# Mutational analysis of an antibody Fv designed against fumarase D

The target is fumarase D from Enterobacterales, possibly represented here by a single domain.

Target sequence: MKNDTTAEDIYAVIGTVVARLLKPGQHLTLHDITAALHQMGESAPGQDVRDACRHAVRLLARQMH

Starting Fv: VH: QVQLVQSGAEVKKPGSSVKVSCKASGGSISSYFISWVRQAPGQGLEWMGWIAPLVDLPNYAQKFQGRVIITADESSNTAYMELNSLKSEDTAVYYCAKWTFFDFTEESISLIFTLDIWGQGTMVTVSS VL: DIVLTQTPLSLPVSLGDQASISCRSSQSLVDGDGNTYLHWYLQKPGQSPKLLIYKASNRASGVPDRFSGSGSGTDFTLKISRVEAEDLGVYFCSQSRLASLITFGAGTKLELK

Structure prediction before any mutation:
């Protein structure tokens, strides 16, 4: 493993956030997903989840510049 | 490589239920969403719903709300779609598909939400 | 809901012909970030659908360059420069801009004359 955080861990936290954000008739953006991941990473009790969220935010935030 | 293998064809009577399985290999089912799509003979594709297996959170198309139950079992790496109160109009091939959120190109990432890996399909025939 | 209208519903061709399939959306499929949420699937006879083109113009892995997609906003086109036998089947456009309400066009059957 290149890092302690795997691609599966990153997809899992993104999937969790997407599942929570999806609502009928609403458009979901990268900004919405990134913001929710950031908030989840700040409030998560476990290091593994915080690390996964941090990597996911870094990955997605590069697209918003 | 991710592959989705579905359970075999089923013949059912009206009023009964069917439960189709979709076993993932080449990766954990918790890493992505599973959508269910059906196709009646000679007809187009109709989206039924999806599940986020990690959080056991399904979502159903309004047409199927109340009749469909979509579940997942991480330990068997398998998703399930159960359709109740079957009618002849439910005769169709039922597909599961991996729902992919992102396009990872060289220096960019964008949202796509495509169905990029499909199971082989499960024919469900409802007849008296 | 976002409605997708495909034309034609049936497209008879001879091998080697150019083919063109239209998909029109009831709402724009481009978001404020410039992402396009229009995709094309091919279902060959007896097979499950396969992703062919994503984001209007990007070929999925393994898709020959005789397939091209174009369009923006609400009007999209799939073209095949020279139809081969393995291209026969039903082509579906699909939108994912409202990701919780994925919808498909009715399909265009590409078939031999």
């Amino acid at each position: 493993m290149k890092n302690d955080t795997t691609a599966e861990d990153i997809y899992a936290v993104i999937g969790t956030v997407v599942a929570r954000l999806l609502k009928p008739g609403q458009h979901l953006t990268l900004h919405d997903i990134t913001a929710a991941l950031h908030q989840m990473g700040e409030s998560a009790p476990g290091q593994d989840v915080r690390d996964a969220c941090r990597h996911a935010v870094r990955l997605l935030a590069r697209q918003m510049h | 490589q991710v592959q989705l293998v579905q359970s075999g064809a089923e013949v059912k009577k009206p009023g009964s239920s069917v439960k189709v399985s979709c076993k993932a290999s080449g990766g954990s089912i918790s890493s992505y969403f599973i959508s269910w799509v059906r196709q009646a003979p000679g007809q187009g594709l109709e989206w039924m719903g999806w599940i986020a297996p990690l959080v056991d959170l399904p979502n159903y198309a309004q047409k199927f709300q109340g009749r469909v139950i979509i579940t997942a079992d991480e330990s068997s790496n398998t998703a399930y779609m159960e359709l109740n109160s079957l009618k002849s109009e439910d005769t169709a091939v039922y597909y599961c598909a991996k729902w992919t959120f992102f396009d990872f190109t060289e220096e960019s990432i964008s949202l796509i939400f495509t169905l990029d890996i499909w199971g082989q399909g499960t024919m469900v025939t409802v007849s008296s | 809901d976002i409605v997708l209208t495909q034309t034609p519903l049936s497209l008879p061709v001879s091998l080697g012909d150019q083919a063109s399939i239209s998909c029109r959306s009831s709402q724009s499929l481009v978001d404020g970030d410039g992402n396009t949420y229009l995709h094309w699937y091919l279902q060959k006879p007896g097979q499950s659908p396969k992703l062919l083109i994503y984001k209007a113009s990007n070929r999925a892995s393994g898709v020959p360059d005789r397939f091209s997609g174009s369009g923006s906003g609400t009007d999209f086109t799939l073209k095949i420069s020279r139809v081969e036998a393995e291209d026969l089947g039903v082509y579906f456009c699909s939108q994912s801009r409202l990701a919780s309400l994925i919808t498909f066009g009715a399909g265009t059957k590409l078939e031999l004359k």

The site combines helical residues, from E8 to A19, around L30 and I33, and from L59 to Q63, with a loop running from L22 to T29. Binder residues carry the prefix H: (heavy chain) or L: (light chain), target residues are unprefixed, and numbering is sequential along each chain. All structures and binding changes are computational predictions, unconfirmed by measurement. Each variant is built on the best design so far, the current lead.

## 1. L:R97Q

Against the target, the L:R97Q variant is predicted to perform on par with the starting design, which remains the lead. In CDR-L3, glutamine still lies against H27, although the backbone hydrogen bond and another from L:D31 to H27 disappear. The positive charge appears dispensable.

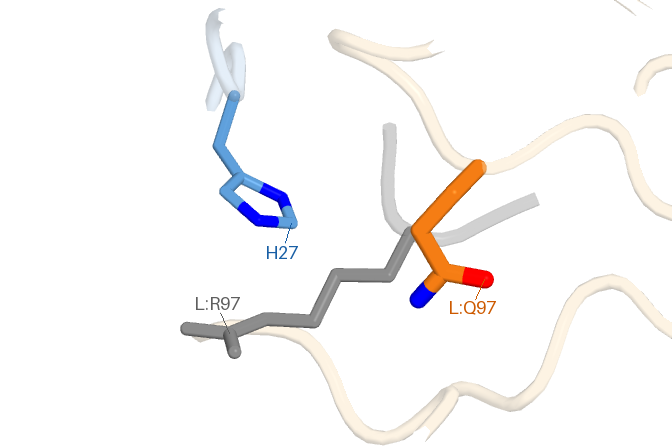
L:R97Q beside H27, with the old side chain in gray, the new one in orange and the target in blue. Only one of the repeated predictions is pictured each time, with dashes for its possible hydrogen bonds; the discussion ignores those that don't recur across predictions.

## 2. H:E106G/H:E107M

Adding H:E106G/H:E107M should weaken binding. In CDR-H3, H:E106 has no stable target contact, while the H:E107 backbone hydrogen-bonds to Q63. The variant cannot be placed reliably; glycine may make the loop too flexible.

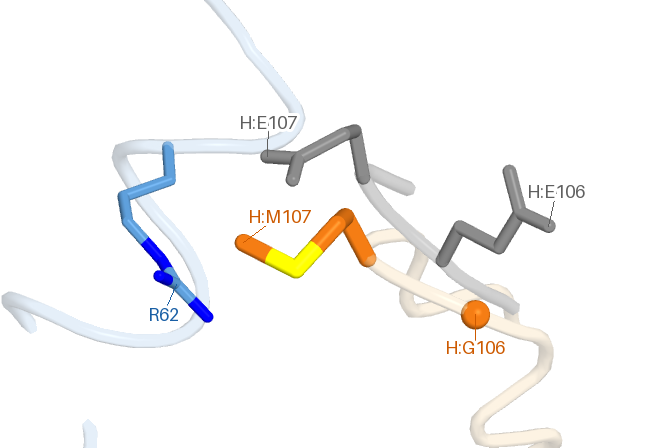
H:E106G/H:E107M near R62.

## 3. H:L111I

Engineered into the current lead, H:L111I is expected to loosen binding. This CDR-H3 leucine rests against T29, L30 and I33, whereas the isoleucine variant has no dependable pose. Since both residues are similarly hydrophobic, branching nearer the backbone probably spoils the fit.

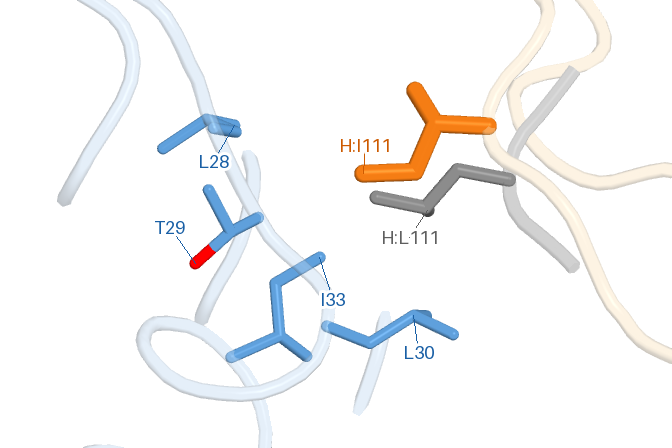
H:L111I among L28, T29, L30 and I33.

## 4. H:S28R/H:E107M

H:S28R/H:E107M is evaluated as favorable for predicted binding and becomes the current lead. In CDR-H1, a serine that grazes E8 gives way to an arginine that forms a salt bridge with it. H:M107 trades the backbone bond to Q63 for nonpolar contact with A7 and L59. Either change could contribute.

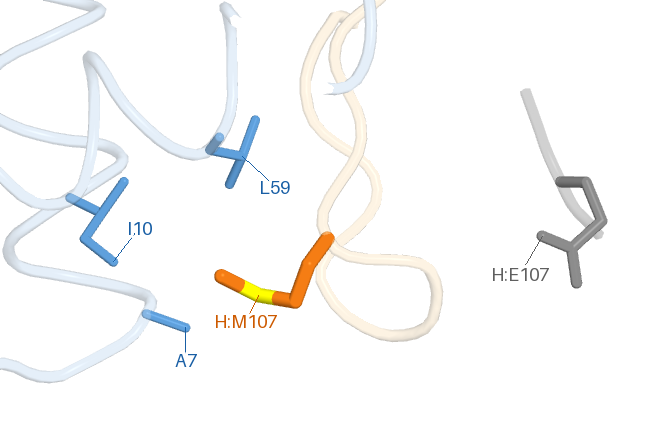
H:E107M near A7, I10 and L59, with the previous binder superposed on the new pose.

## 5. H:Y32F/H:W50L

Following H:Y32F/H:W50L, the Fv is predicted to bind more weakly. H:Y32 only brushes Y11, but H:W50 in CDR-H2 covers A19 and L22. Leucine may be too small to replace that broad ring, although the variant's pose is too uncertain to tell.

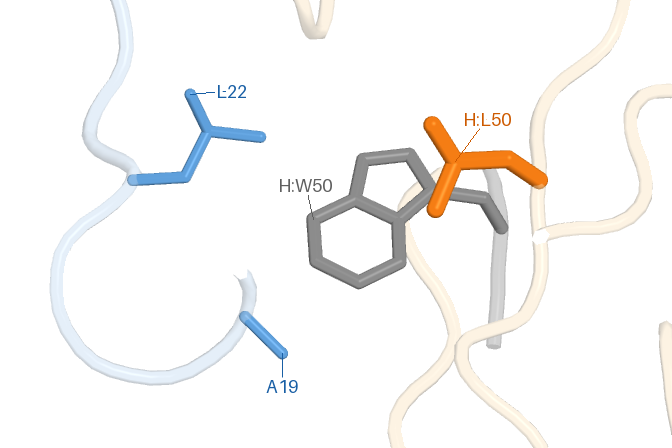
H:W50L beside A19 and L22.

## 6. H:S31N/H:L111F

The H:S31N/H:L111F variant is predicted to perform far worse than the current lead. H:S31 in CDR-H1 contacts E8 and hydrogen-bonds to Y11 through its backbone, while H:L111 meets T29, L30 and I33. Either larger replacement could crowd its site, and no reliable pose emerges.

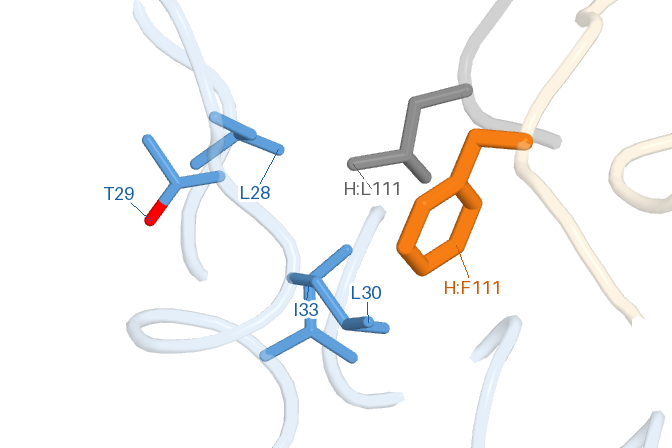
H:L111F among L28, T29, L30 and I33.

## 7. H:S108K/L:R97Y

Adding H:S108K/L:R97Y should tighten binding, and the pair is carried forward. In CDR-H3, lysine reaches along Q63, which serine scarcely meets. L:R97 only skims H27 in the preceding lead, whereas tyrosine packs against it and restores the backbone hydrogen bond. An aromatic ring plausibly suits histidine, but the two contributions are not separated.

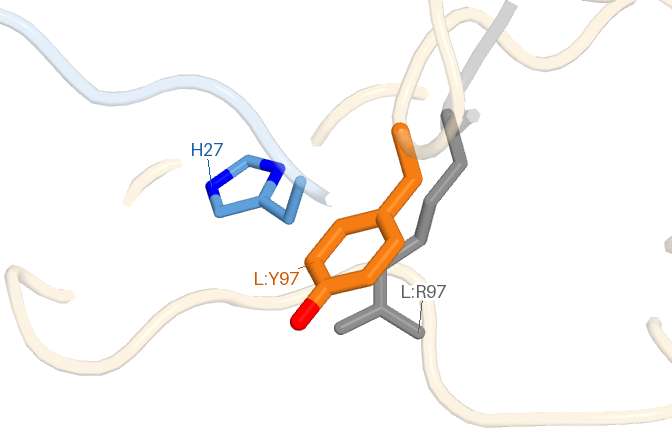
L:R97Y beside H27.

## 8. H:F101K/H:I109V

Engineered into the current lead, H:F101K/H:I109V is expected to loosen binding greatly. In CDR-H3, H:F101 covers V18, and H:I109 contacts L59 and Q63. The resulting pose is unreliable, but placing a charge against valine and shortening a hydrophobic side chain could both be costly.

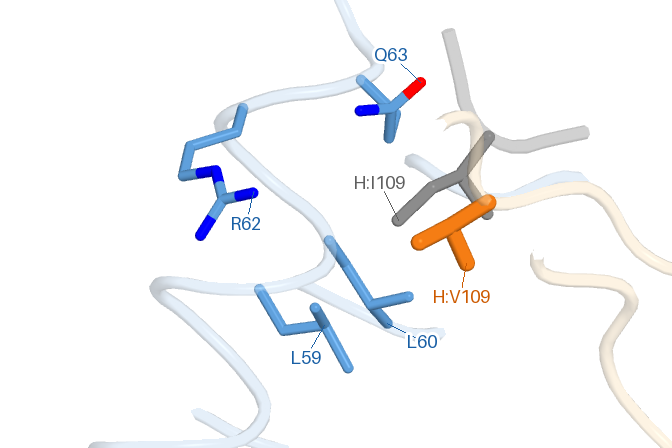
H:I109V near L59, L60, R62 and Q63.

## 9. L:Y37H/L:Y97N

For L:Y37H/L:Y97N, the computed effect on binding is unfavorable. Both tyrosines lie against H27. Histidine in CDR-L1 makes no lasting contact, asparagine merely brushes Q26 and H27, and L:S100 loses its hydrogen bond to the K23 backbone. The smaller polar residues apparently hold the target loop poorly.

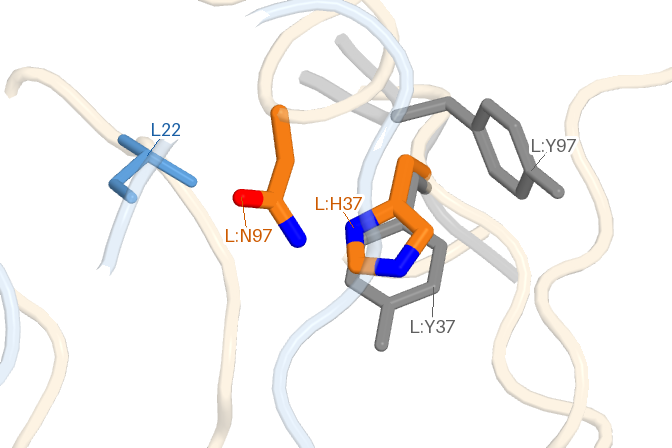
L:Y37H/L:Y97N with L22, the previous binder superposed on the new pose.

## 10. H:L111F/L:Y97F

Following H:L111F/L:Y97F, predicted binding is much weaker. L:F97 keeps the tyrosine's interactions with H27, but H:F111 loses T29, and the pose shifts, separating H:F101 from V18 and H:F102 from L30. Bulk at H:111 is the likelier cause.

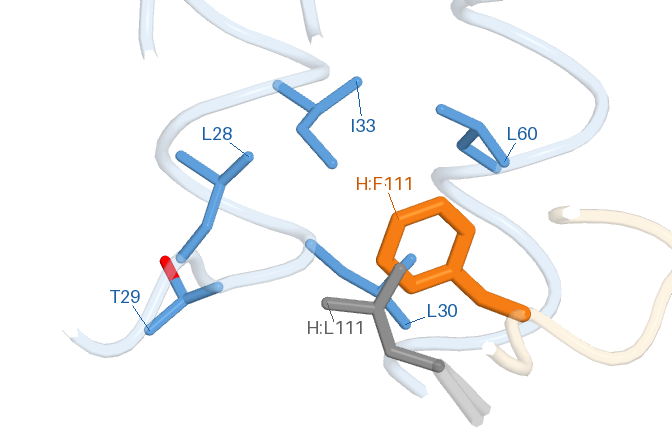
H:L111F among L28, T29, L30, I33 and L60.

## 11. H:F101L/L:Y97I

Against the target, H:F101L/L:Y97I is predicted to perform worse than the current lead. H:L101 retains V18 and adds Y11, and L:I97 preserves the H27 interactions. However, H:F102 disengages from L30 and L60, so the penalty may arise indirectly.

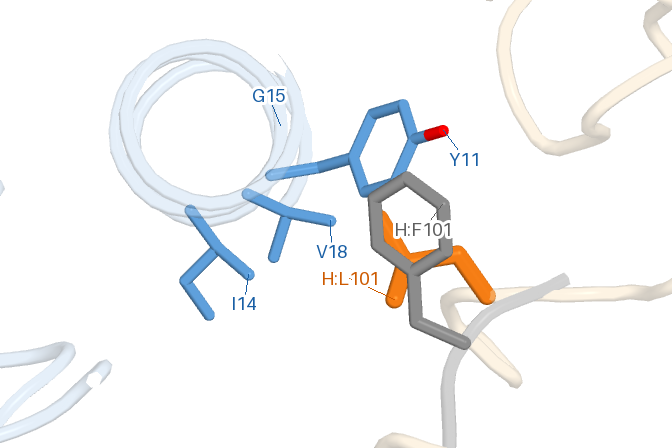
H:F101L near Y11, I14, G15 and V18.

## 12. H:G27P/H:W99T

Adding H:G27P/H:W99T should make little difference to binding, and the lead is unchanged. In CDR-H1, proline grazes E8 where glycine has no steady contact. In CDR-H3, threonine gives up the tryptophan's contact with L22. That contact may be dispensable, or offset by new interactions of H:R28 and H:S31 with E8.

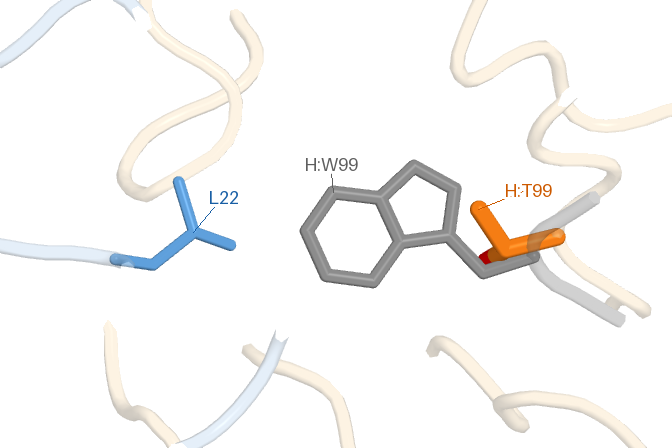
H:W99T beside L22.

## 13. H:L54K

Engineered into the current lead, H:L54K is predicted to tighten binding greatly and is retained. The CDR-H2 leucine touches A12; lysine keeps that contact, extends along E8 and forms a salt bridge with it. Its hydrocarbon stem and charged tip appear well matched to this acidic stretch of helix. Nearby, H:F33 exchanges V18 and A19 for Y11 and I14.

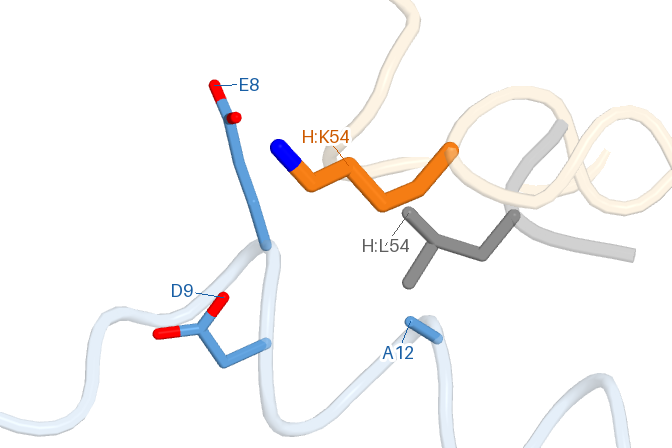
H:L54K near E8, D9 and A12, with the previous binder superposed on the new pose.

## 14. H:I109L/L:Y97S

The computed effect of H:I109L/L:Y97S on binding is strongly unfavorable. H:I109 now contacts L30, L60 and R62; leucine instead meets I14 and L60 and bonds to Q63 through its backbone. L:S97 lets go of H27. The pose shifts and the salt bridge from H:R28 to E8 breaks, suggesting that the disruption spreads across the interface.

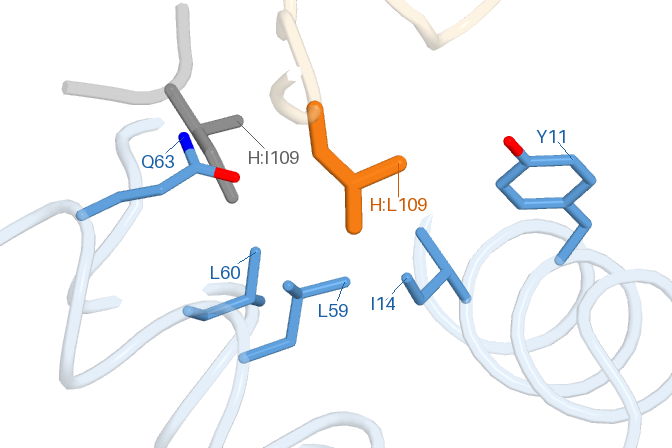
H:I109L near Y11, I14, L59, L60 and Q63, with the previous binder superposed on the new pose.

## 15. H:F104M/H:L111F

Following H:F104M/H:L111F, the Fv is expected to bind far more weakly. In CDR-H3, H:M104 contacts A7 in place of L59. H:F111 gains I14 and L60 but loses T29, and the displaced Fv forfeits the H:R28 salt bridge. Every variant containing H:F111 so far fares much worse, implicating its size, although none isolates it.

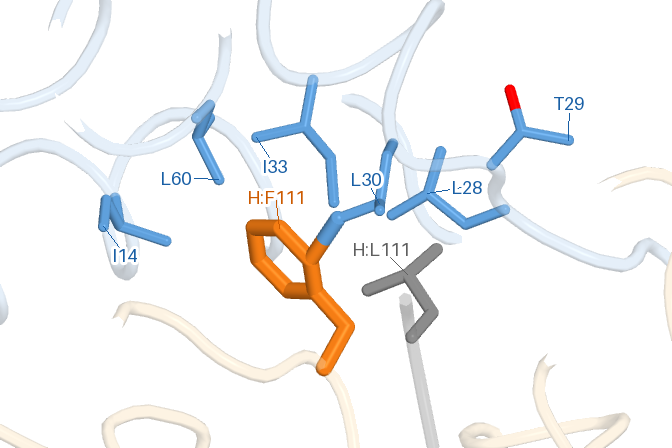
H:L111F among I14, L28, T29, L30, I33 and L60.

## 16. H:F33E/H:F101M

The H:F33E/H:F101M variant is predicted to perform worse than the current lead. H:F33 in CDR-H1 covers Y11, I14 and G15, whereas glutamate only skims Y11 and G15. H:M101 keeps V18 but loses I14. This largely nonpolar helix face probably suits the rings better than a carboxylate or a flexible chain.

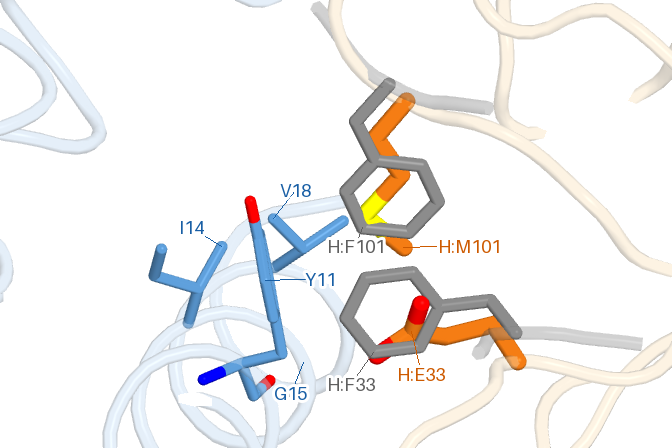
H:F33E/H:F101M near Y11, I14, G15 and V18.

## 17. H:I109T

Adding H:I109T should leave binding about the same, and it is not adopted. Threonine retains L30 and L60 while losing R62, and H:F104 gains L60. A smaller, partly polar residue thus seems tolerable here.

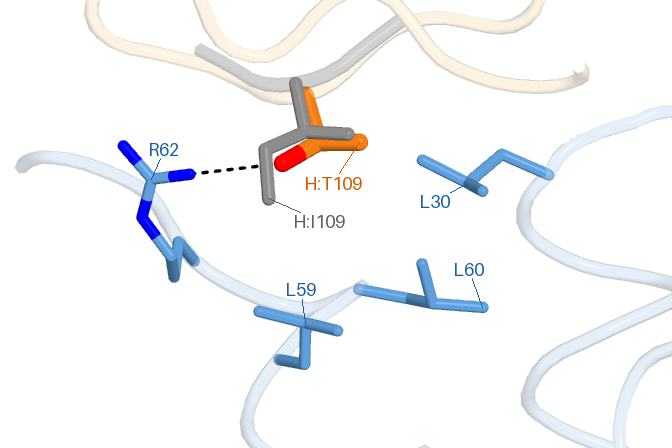
H:I109T near L30, L59, L60 and R62.

## 18. L:A99D/L:S100R

Engineered into the current lead, L:A99D/L:S100R is expected to loosen binding markedly. Both original CDR-L3 residues contact L22, and serine hydrogen-bonds to the K23 backbone. Aspartate only brushes the loop, while arginine meets P24 and loses that bond. Larger charged residues probably prevent a close approach.

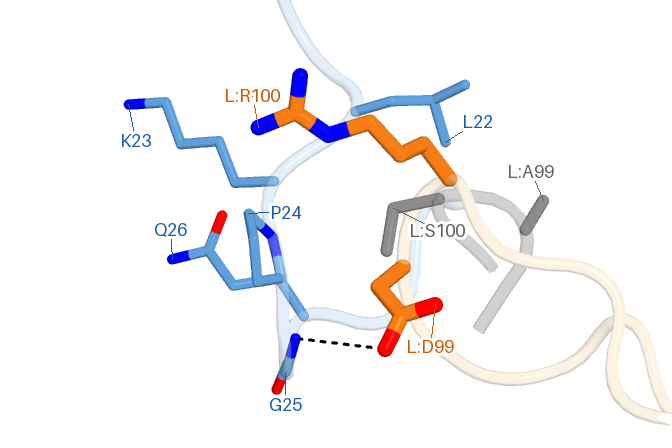
L:A99D/L:S100R beside L22, K23, P24, G25 and Q26.

## The final design and the requirements of the site

The best design carries H:S28R/H:L54K/H:E107M/H:S108K/L:R97Y. It is predicted to bind far better than the starting Fv, with a confidently modelled interface.

Final Fv: VH: QVQLVQSGAEVKKPGSSVKVSCKASGGRISSYFISWVRQAPGQGLEWMGWIAPKVDLPNYAQKFQGRVIITADESSNTAYMELNSLKSEDTAVYYCAKWTFFDFTEMKISLIFTLDIWGQGTMVTVSS VL: DIVLTQTPLSLPVSLGDQASISCRSSQSLVDGDGNTYLHWYLQKPGQSPKLLIYKASNRASGVPDRFSGSGSGTDFTLKISRVEAEDLGVYFCSQSYLASLITFGAGTKLELK

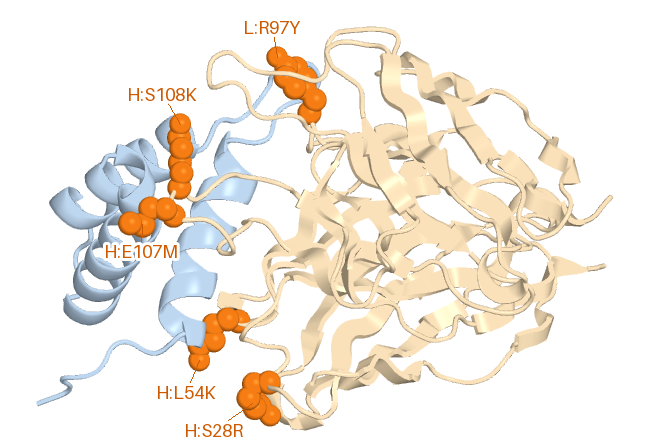
The final complex, with the target in pale blue, the binder in pale orange and side chains that differ from the start as orange spheres.

The predictions favor long, positively charged side chains near E8, supplied by H:R28 and H:K54; only H:L54K shows a gain in isolation. On the adjoining helix face, from Y11 to A19, they favor keeping the aromatic residues H:F33, H:W50 and H:F101. The hydrophobic patch around L30, I33, L59 and L60 is served by H:F102, H:F104, H:I109 and H:L111. Leucine is preferred at H:111, while H:109 also tolerates threonine. At the target loop, the models favor tyrosines at L:37 and L:97 against H27, and small residues at L:99 and L:100 beside L22 and K23.

The predictions disfavor isoleucine or phenylalanine at H:111, charges against the nonpolar helix face or at L:99 and L:100, and small polar replacements around H27. Apart from H:L111I, these cautions rest on paired mutations, so their assignment to individual residues remains an inference.